# Interface edits in a minibinder against a Bacillota PHP domain protein

This site on a PHP domain protein from Bacillota poses a mixed chemical problem: a binder must cover exposed hydrophobic side chains while accommodating nearby charges and the polar backbone of a loop.

Target sequence: MKFELHTHTSENDICVDMSAAEIVAAYHQEGYRGIVITNHFFDLSLEWYKAELSGRGHDAIIDYYLKGYRLAREAGGRLGMTVLLGMELRFDGTVNDYLVYGFDEDFLYRSPLLNTLDLDSFLKILPGKALVYQAHPFRDGMSVTDPSKLFGIEVYNGGTDAVRNRFADFWADLHGLRKISGSDFHSIRHLARGGVDFDCEVFDNDSLIRQLLDNSYTLIRTS

Starting binder: DEDDEAEEEFILAIRVLIRYYRQQRKRVKNREERKKQDKKFVKLLDQFDSDSASEELKELVKKFKKAMMDVDDEEIEEIMKMLEKLLDKLEKKN

Structure prediction before any mutation:
């Protein structure tokens, strides 16, 4: 069961040229049966959508963040494709990105704006089932995060060169960290470059987290 | 060809490692943790095939690895500057 784990949508990212519905349809045509929408959660999103978000409260900002995911979920429902909520989180004043899986919409509404925290504070409030990976850790300006604070790392990123991906893969081995792959979808050229092939059905957050914990999958990597 | 591709990957690996090494060195103050980290950076670099590289580059990388294993900060920085100059020269030939 092929799953995309790292995707951005045009509803939430000015660098993306495809809507959530278009992306879901494209992944369905590629034989993927599921996708996690991992739009950026960071201060730049507030700046990009200033006209929509300026002067609005916490819940309105969360409503806006969820727009791409909710549209993707609707499109997936029409196609019989599983669509789950995820996040690519960056804390204010920092450059590292974290992929987060296993939370629901209610977590976002109950929490402070997550970009305003630091990693340690975030980990204290994160639901105990949720998993945190560092995304593409060897990109310029980034630094590898203390392995004790991570479940794993993205060892293949479809928008990152082979050298930096190999560094991430070896770093995961050196530290005993779990591995994932993602396309880091921004445009059609990234389509289906990465993801995972799960051994069992994944249809909700509990089944996603169970498969990630059990390491019951293989990585999809495009050379 | 495969030798050109391997050399290009090796060159990029050295550049990526130098950038990360400088950043990580600033963040790790404990000497024992520093020694452990430097060994891991040597291991990362060892994952790349250097056989097709020039003898000048191979020798300089060997000195770099030794300086990191010894945690000789002045030698490390001097060698990183020499590596950056050599790599700039090699890439401008393209």
């Amino acid at each position: 069961m092929k799953f995309e784990l790292h995707t951005h949508t045009s509803e939430n990212d000015i660098c993306v040229d495809m809507s959530a519905a278009e992306i879901v349809a494209a992944y369905h045509q590629e034989g993927y049966r599921g996708i996690v929408i991992t739009n950026h959660f960071f201060d730049l999103s507030l700046e990009w959508y200033k006209a929509e978000l300026s002067g609005r409260g916490h819940d309105a900002i969360i409503d806006y963040y969820l727009k791409g995911y909710r549209l993707a979920r609707e499109a997936g429902g029409r196609l019989g494709m599983t669509v789950l909520l995820g996040m690519e989180l960056r804390f204010d004043g920092t450059v590292n990105d974290y992929l987060v899986y296993g939370f629901d919409e209610d977590f976002l509404y109950r929490s402070p704006l997550l970009n305003t925290l630091d990693l340690d504070s975030f980990l204290k409030i994160l639901p105990g089932k949720a998993l945190v990976y560092q995304a593409h850790p060897f990109r310029d300006g980034m630094s590898v995060t203390d392995p004790s604070k991570l479940f794993g790392i993205e060892v293949y990123n479809g928008g990152t060169d082979a050298v930096r991906n190999r560094f991430a893969d070896f770093w995961a081995d050196l530290h005993g960290l779990r591995k994932i792959s993602g396309s880091d979808f921004h445009s059609i050229r990234h389509l289906a470059r990465g993801g995972v092939d799960f051994d069992c059905e994944v249809f909700d957050n509990d089944s996603l987290i169970r498969q990630l914990l059990d390491n019951s999958y293989t990585l999809i990597r495009t050379s | 060809d495969e030798d050109d591709e391997a050399e290009e990957e090796f060159i990029l690996a050295i550049r990526v490692l130098i950038r990360y090494y400088r950043q990580q060195r600033k963040r790790v103050k404990n000497r024992e943790e520093r020694k452990k980290q430097d060994k891991k950076f040597v291991k990362l670099l060892d994952q790349f095939d250097s056989d097709s590289a020039s003898e000048e580059l191979k020798e300089l990388v060997k000195k770099f690895k030794k300086a990191m294993m010894d945690v000789d900060d002045e030698e490390i920085e001097e060698i990183m500057k020499m590596l950056e100059k050599l790599l700039d020269k090699l890439e401008k030939k393209n």

All structures and outcomes here come from computation rather than measurement. Residues numbered up to 94 are the binder's; every higher number cited is the target's.

Initially, the binder's first helix rests Leu12, Ala13, Val16 and Leu17 on a target patch formed by Val163, Arg164 and Phe167, while Tyr20 hydrogen-bonds to the backbone between Pro137 and Met142. Lys40 and Leu44 in the second helix, and Phe48 in the following loop, extend the interface. Each step edits the baseline, the best design so far.

## Step 1: p.Leu12Phe, p.Ala13Val, p.Leu17Ile, p.Leu44Ile

Together, these edits read as a large loss for predicted binding. Phe12 adds Arg164, and Val13 and Ile17 stay on Phe167, but Ile44 gives up Trp171 and Leu174. The β-branched replacements may also suit helices poorly. The baseline stands.

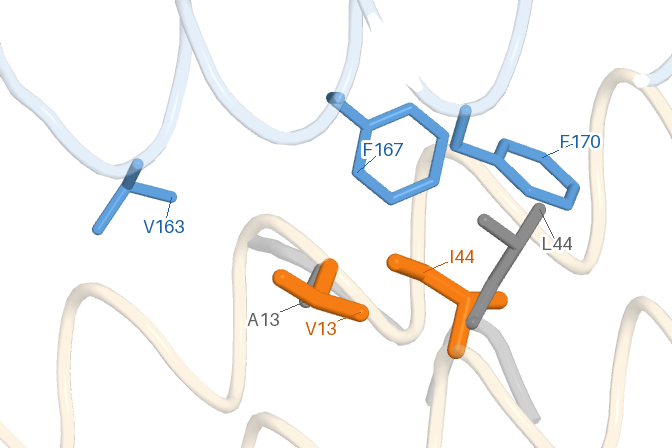
Edits p.Leu44Ile and p.Ala13Val (old side chains gray, overlaid on the new pose; new ones orange) with target Val163, Phe167 and Phe170 (blue). The close-ups each come from a single predicted structure, whose polar contacts are dashed; some don't hold up in repeat predictions, and the text doesn't count them.

## Step 2: p.Val16Glu, p.Phe48Leu

Versus the baseline, this variant is probably a much weaker binder. It cannot be placed reliably, so its contacts are unknown. Val16 lay against Arg164 and Phe167, where a carboxylate could be costly to bury. Neither edit is kept.

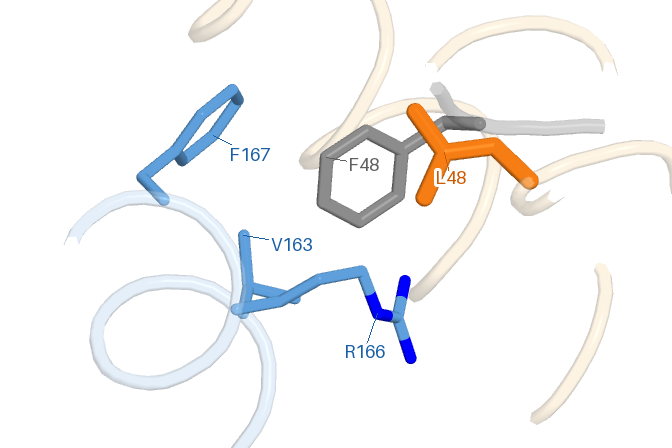
Edit p.Phe48Leu with target Val163, Arg166 and Phe167.

## Step 3: p.Arg19Tyr, p.Phe48Leu

For this pair, we would expect binding far weaker than the baseline's. In the first helix, Tyr19 forfeits the Asp140 salt bridge and finds no stable partner. Leu48 keeps Arg166 but leaves Val163 and Phe167. Either loss could contribute, and both edits are dropped.

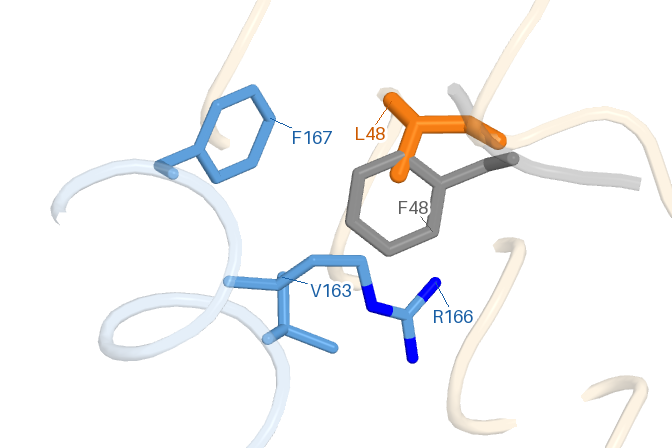
Edit p.Phe48Leu beside target Val163, Arg166 and Phe167.

## Step 4: p.Val16Pro, p.Tyr20Leu, p.Gln24Tyr, p.Leu44Tyr

The predicted consequence is greatly weakened binding. No dependable binding geometry emerges. Proline may distort the first helix, and leucine lacks the hydroxyl that Tyr20 offers the target backbone. The set is discarded.

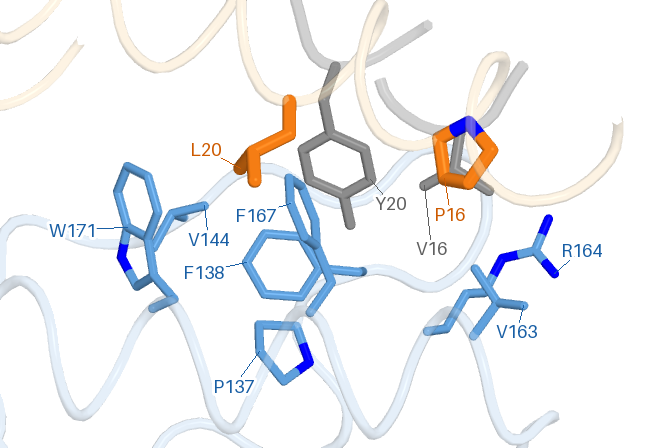
Edits p.Tyr20Leu and p.Val16Pro with target Pro137, Phe138, Arg164 and Phe167.

## Step 5: p.Glu9Gln, p.Arg19Tyr, p.Gln24Tyr, p.Leu44Met

Against the baseline, this combination is modelled as weaker. Tyr24 reaches Trp171 and His175, but Met44 leaves Trp171 and Leu174, and the first helix loses its Glu9–Arg166 and Arg19–Asp140 salt bridges. The new aromatic packing apparently cannot compensate, and the baseline stays.

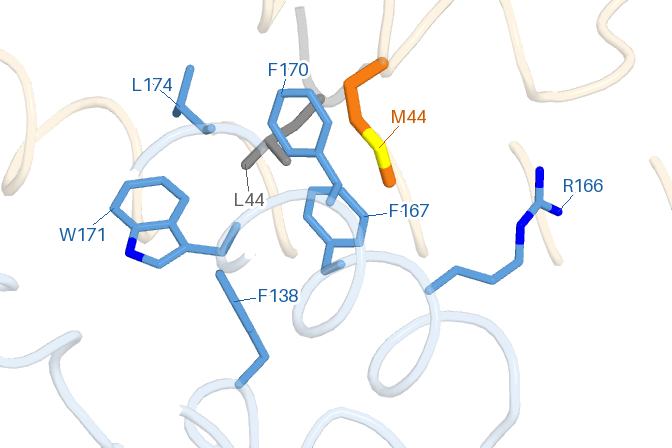
Edit p.Leu44Met with target Phe167, Phe170, Trp171 and Leu174.

## Step 6: p.Val16Met, p.Phe48Leu

Given these edits, the model expects diminished binding. Met16 extends to Phe138, while Leu48 retains only Phe167. Ala13 loses Phe167, and Tyr20 its backbone bonds to Pro137 and Met142, suggesting a disturbed fit along the first helix. Neither edit advances.

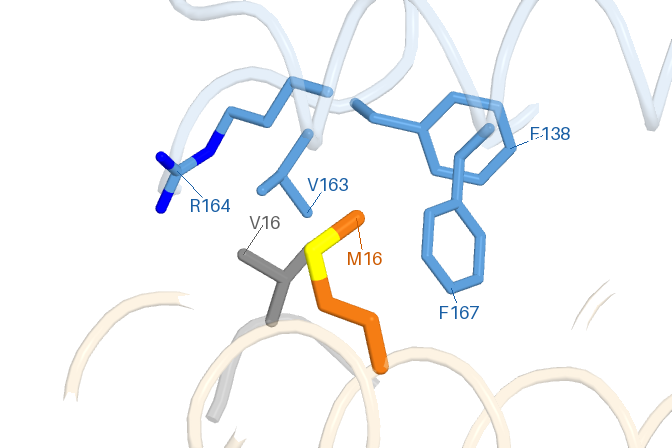
Edit p.Val16Met with target Phe138, Val163, Arg164 and Phe167.

## Step 7: p.Glu9Leu, p.Arg19Lys, p.Gln23Met, p.Lys40Phe

This set amounts to a predicted loss for binding and is not kept. Lys19 preserves the Asp140 salt bridge, Met23 meets Gly141, and Phe40 covers Phe170, Trp171 and Leu174. However, Leu9 cannot pair with Arg166, and Tyr20 again loses its bonds to Pro137 and Met142, which may outweigh the added packing.

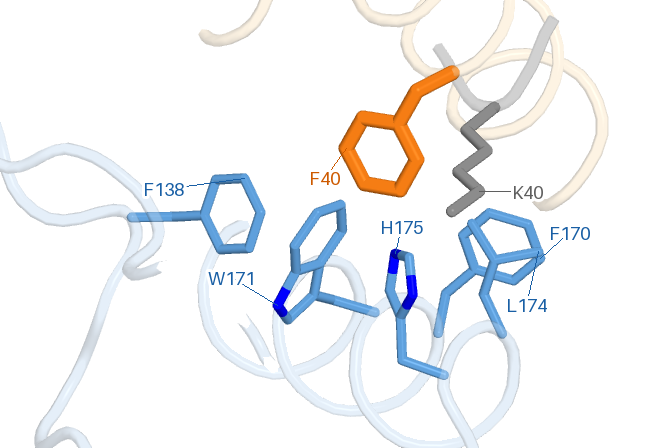
Edit p.Lys40Phe with target Phe170, Trp171, Leu174 and His175.

## Step 8: p.Arg27Tyr, p.Phe48Tyr

Relative to the baseline, this variant is predicted to be the weaker binder. Tyr27, in the first helix, trades a Ser143 hydrogen bond for backbone bonds to Val144 and Asp146 and packing that includes Pro147 and Trp171. Tyr48 loses Phe167, perhaps because its hydroxyl fits poorly. Both edits are dropped.

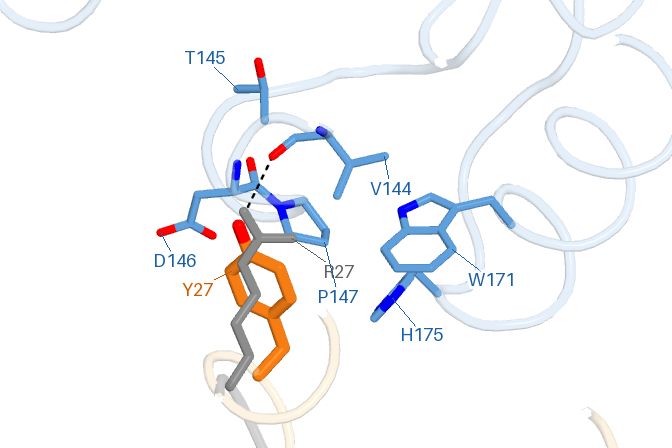
Edit p.Arg27Tyr, with the old binder overlaid on the new pose, near target Val144, Asp146, Pro147 and Trp171.

## Step 9: p.Arg34Ile, p.Lys40Glu

For this variant, we would expect binding stronger than the baseline's. Glu40 lies against Phe170 and Leu174, where lysine met Leu174 and His175, and Gln23 gains a Met142 backbone bond and packing against Ser143. Position 34, also in the second helix, has no stable target partner before or after, so contacts cannot explain any contribution from it.

Both edits carry forward. In this new baseline, Tyr20 rests on Phe138 and Val144 without its earlier backbone bonds, and Glu9 lacks its salt bridge.

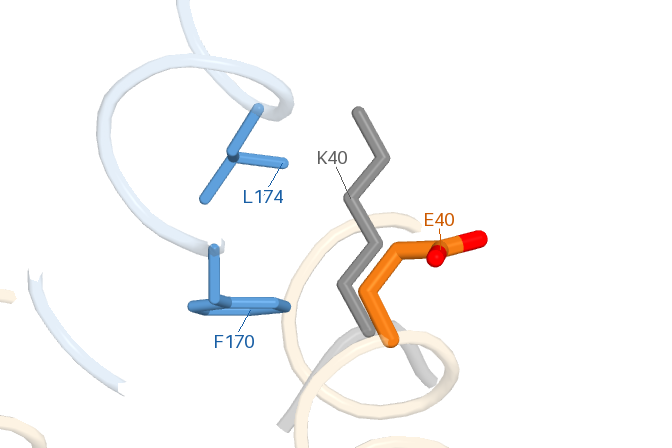
Edit p.Lys40Glu, with the old binder overlaid on the new pose, near target Phe170 and Leu174.

## Step 10: p.Gln23Asn, p.Gln24Arg, p.Gln37Asn, p.Phe48Met

The computed consequence is weakened binding. Asn23 still holds Met142, and Asn37 in the second helix gains a His175 hydrogen bond. Yet Arg24 leaves Trp171, Met48 leaves Val163 and Tyr20 leaves Phe138, so lost packing plausibly dominates. The baseline stands.

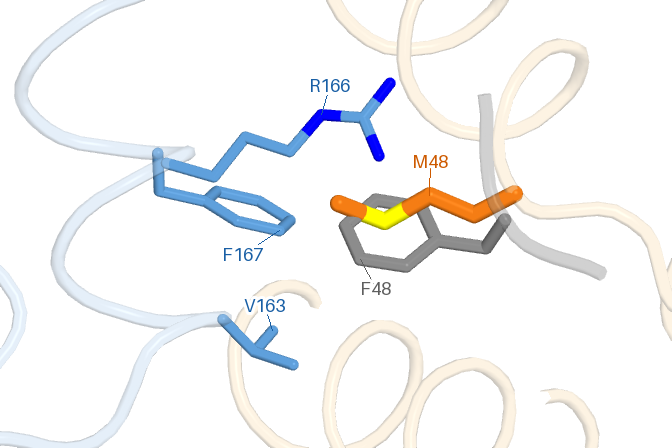
Edit p.Phe48Met with target Val163, Arg166 and Phe167.

## Step 11: p.Glu9Asp, p.Ala13Phe, p.Tyr20Met, p.Gln47Asn

Compared with the baseline, this set is predicted to bind more weakly and is discarded. Asp9 keeps Val163, Met20 contacts the target's aromatic cluster, and Asn47 makes a backbone hydrogen bond with Arg166. Phe13 reaches Val163 as Phe48 loses it, which may reflect crowding.

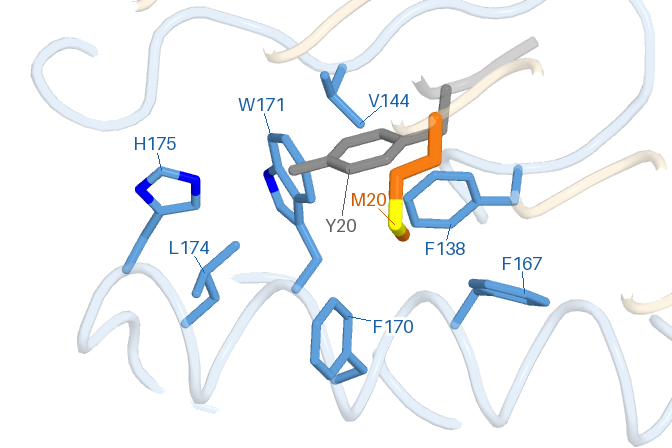
Edit p.Tyr20Met with target Phe138, Phe167, Phe170 and Trp171.

## Step 12: p.Arg27Lys, p.Gln47Lys

Given this pair, the model expects essentially unaltered binding. Both positions previously only grazed the target; now the binder shifts, Lys27 bonds to the Gly141 backbone and Lys47 meets Phe170. Gln23 releases Met142 and Ser143, so gains and losses may cancel. The baseline is retained.

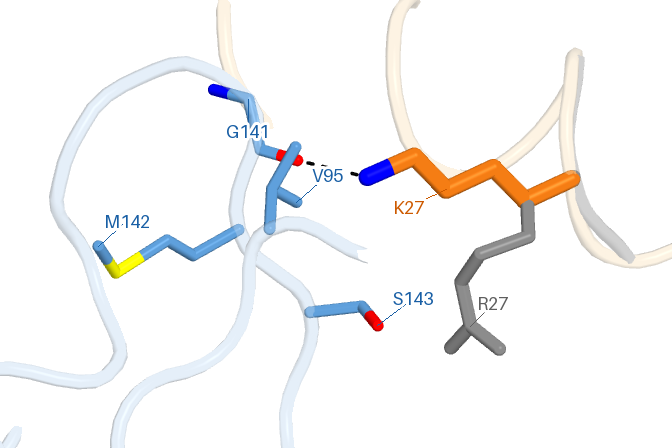
Edit p.Arg27Lys, with the old binder overlaid on the new pose, near target Gly141, Met142 and Ser143.

## Step 13: p.Val16Met, p.Leu17Arg, p.Phe41Tyr, p.Leu44Tyr

These edits register as a large predicted loss. Met16 keeps valine's partners and both second-helix tyrosines add contacts, but Arg17 abandons Phe167, as does Ala13. Charge and extra bulk around this ring may be poorly tolerated. None is kept.

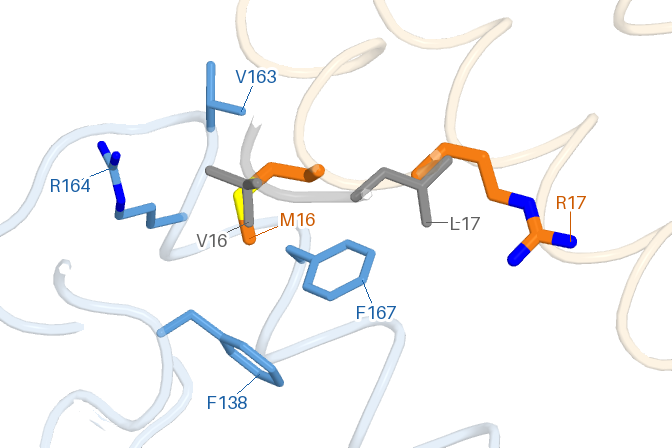
Edits p.Val16Met and p.Leu17Arg with target Phe138, Val163, Arg164 and Phe167.

## Step 14: p.Val16Gln, p.Glu40Val

Versus the baseline, this variant is predicted to be much weaker and is set aside. Val40 retains Phe170 and Leu174, but Gln16 loses Phe138, Gln24 loses Trp171 and Phe41 loses Phe170. As in step 2, polarity at position 16 is a plausible, though not isolated, cause.

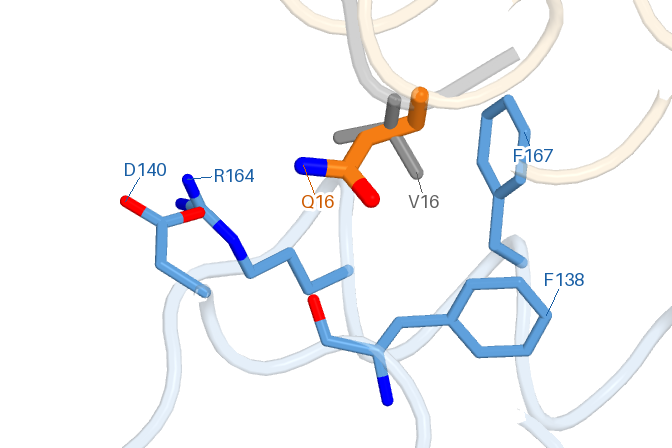
Edit p.Val16Gln with target Phe138, Asp140, Arg164 and Phe167.

## Step 15: p.Leu17Phe, p.Glu40Arg

Here we would expect binding weaker than the baseline's. Phe17 stays on Phe167 and Arg40 adds a bond to the Asp173 backbone, but Ala13 leaves Phe167 and the Arg19–Asp140 salt bridge breaks. The larger ring may displace its neighbours. The baseline stays.

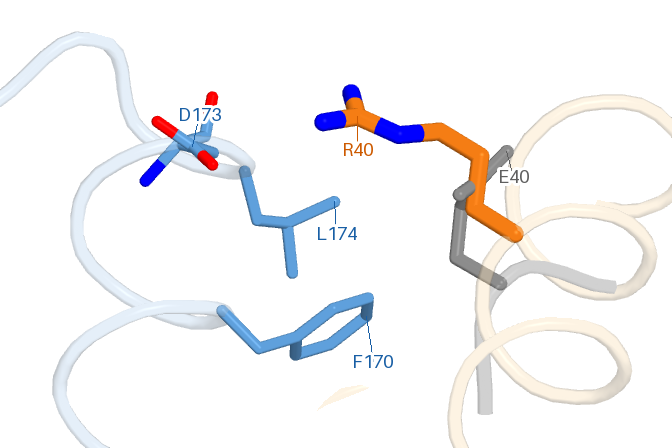
Edit p.Glu40Arg with target Phe170, Asp173 and Leu174.

## Step 16: p.Phe41Met, p.Leu44Met

The modelled consequence is sharply weakened binding. The binder shifts, Met41 disengages, and Met44 exchanges Phe170 for Phe138 and Trp171. Glu40 also leaves Phe170, suggesting that the flexible methionines together seat the second helix poorly. Both are dropped.

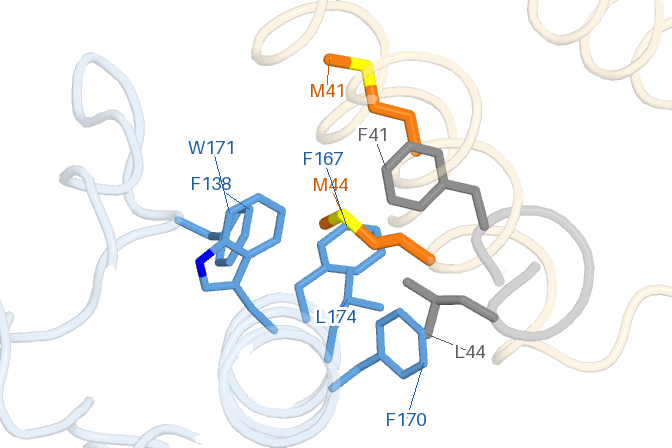
Edits p.Leu44Met and p.Phe41Met with target Phe138, Phe167, Phe170 and Trp171.

## Step 17: p.Glu9Pro, p.Leu17Met, p.Tyr20Phe, p.Gln24Glu

Against the baseline, this combination is computed to bind more strongly. Phe20 keeps Phe138 and Val144 and adds Phe167 and Trp171. Met17 and Glu24 preserve contact with Phe167 and Trp171, respectively, while Pro9 now only brushes Val163. Losing the hydroxyl may let the ring settle among the aromatics, though no edit is tested alone. All four are kept.

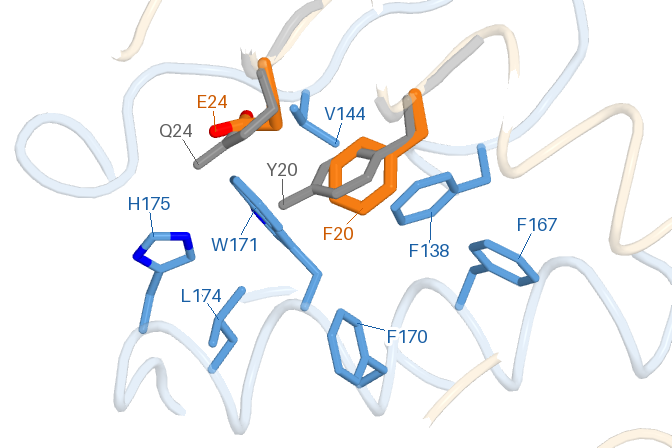
Edits p.Tyr20Phe and p.Gln24Glu with target Phe138, Val144, Phe167 and Trp171.

## Combined edits: p.Glu9Pro, p.Leu17Met, p.Tyr20Phe, p.Gln24Glu, p.Arg34Ile, p.Lys40Glu

The step 17 design is the best overall, with a confidently modelled interface and far better predicted binding than the start.

Final binder: DEDDEAEEPFILAIRVMIRFYRQERKRVKNREEIKKQDKEFVKLLDQFDSDSASEELKELVKKFKKAMMDVDDEEIEEIMKMLEKLLDKLEKKN

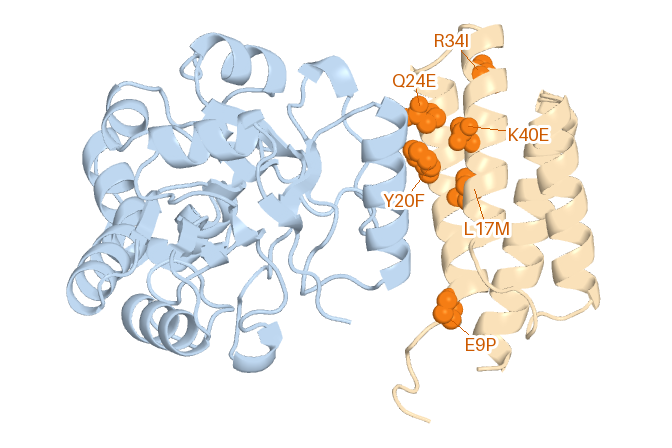
The final complex, with the target pale blue, the binder pale orange and side chains differing from the start as orange spheres.

Because every step combines edits, preferences at single positions remain inferences. The predictions favor a hydrophobic core around target Phe167: a compact Val16, a nonpolar, unbranched Met17 and an aromatic Phe20 that also spans Phe138 and Trp171. Leu12 covers Val163 and Arg164, Phe41 and Leu44 cover Phe170, and Phe48 lies across Val163, Arg166 and Phe167.

At the rim, the favored design uses polar side chains. Arg19 and Gln23 hydrogen-bond to the backbone of Phe138 and Met142, Gln47 bonds to Arg166, and Glu24 and Glu40 rest against Trp171 and Phe170, respectively.

The predictions disfavor sets that put a polar residue or proline at position 16, enlarge Ala13, or place arginine or phenylalanine at 17. Every variant replacing Val16, Phe41, Leu44 or Phe48 fares worse, often despite new contacts, so they favor preserving this core over adding contacts at its expense.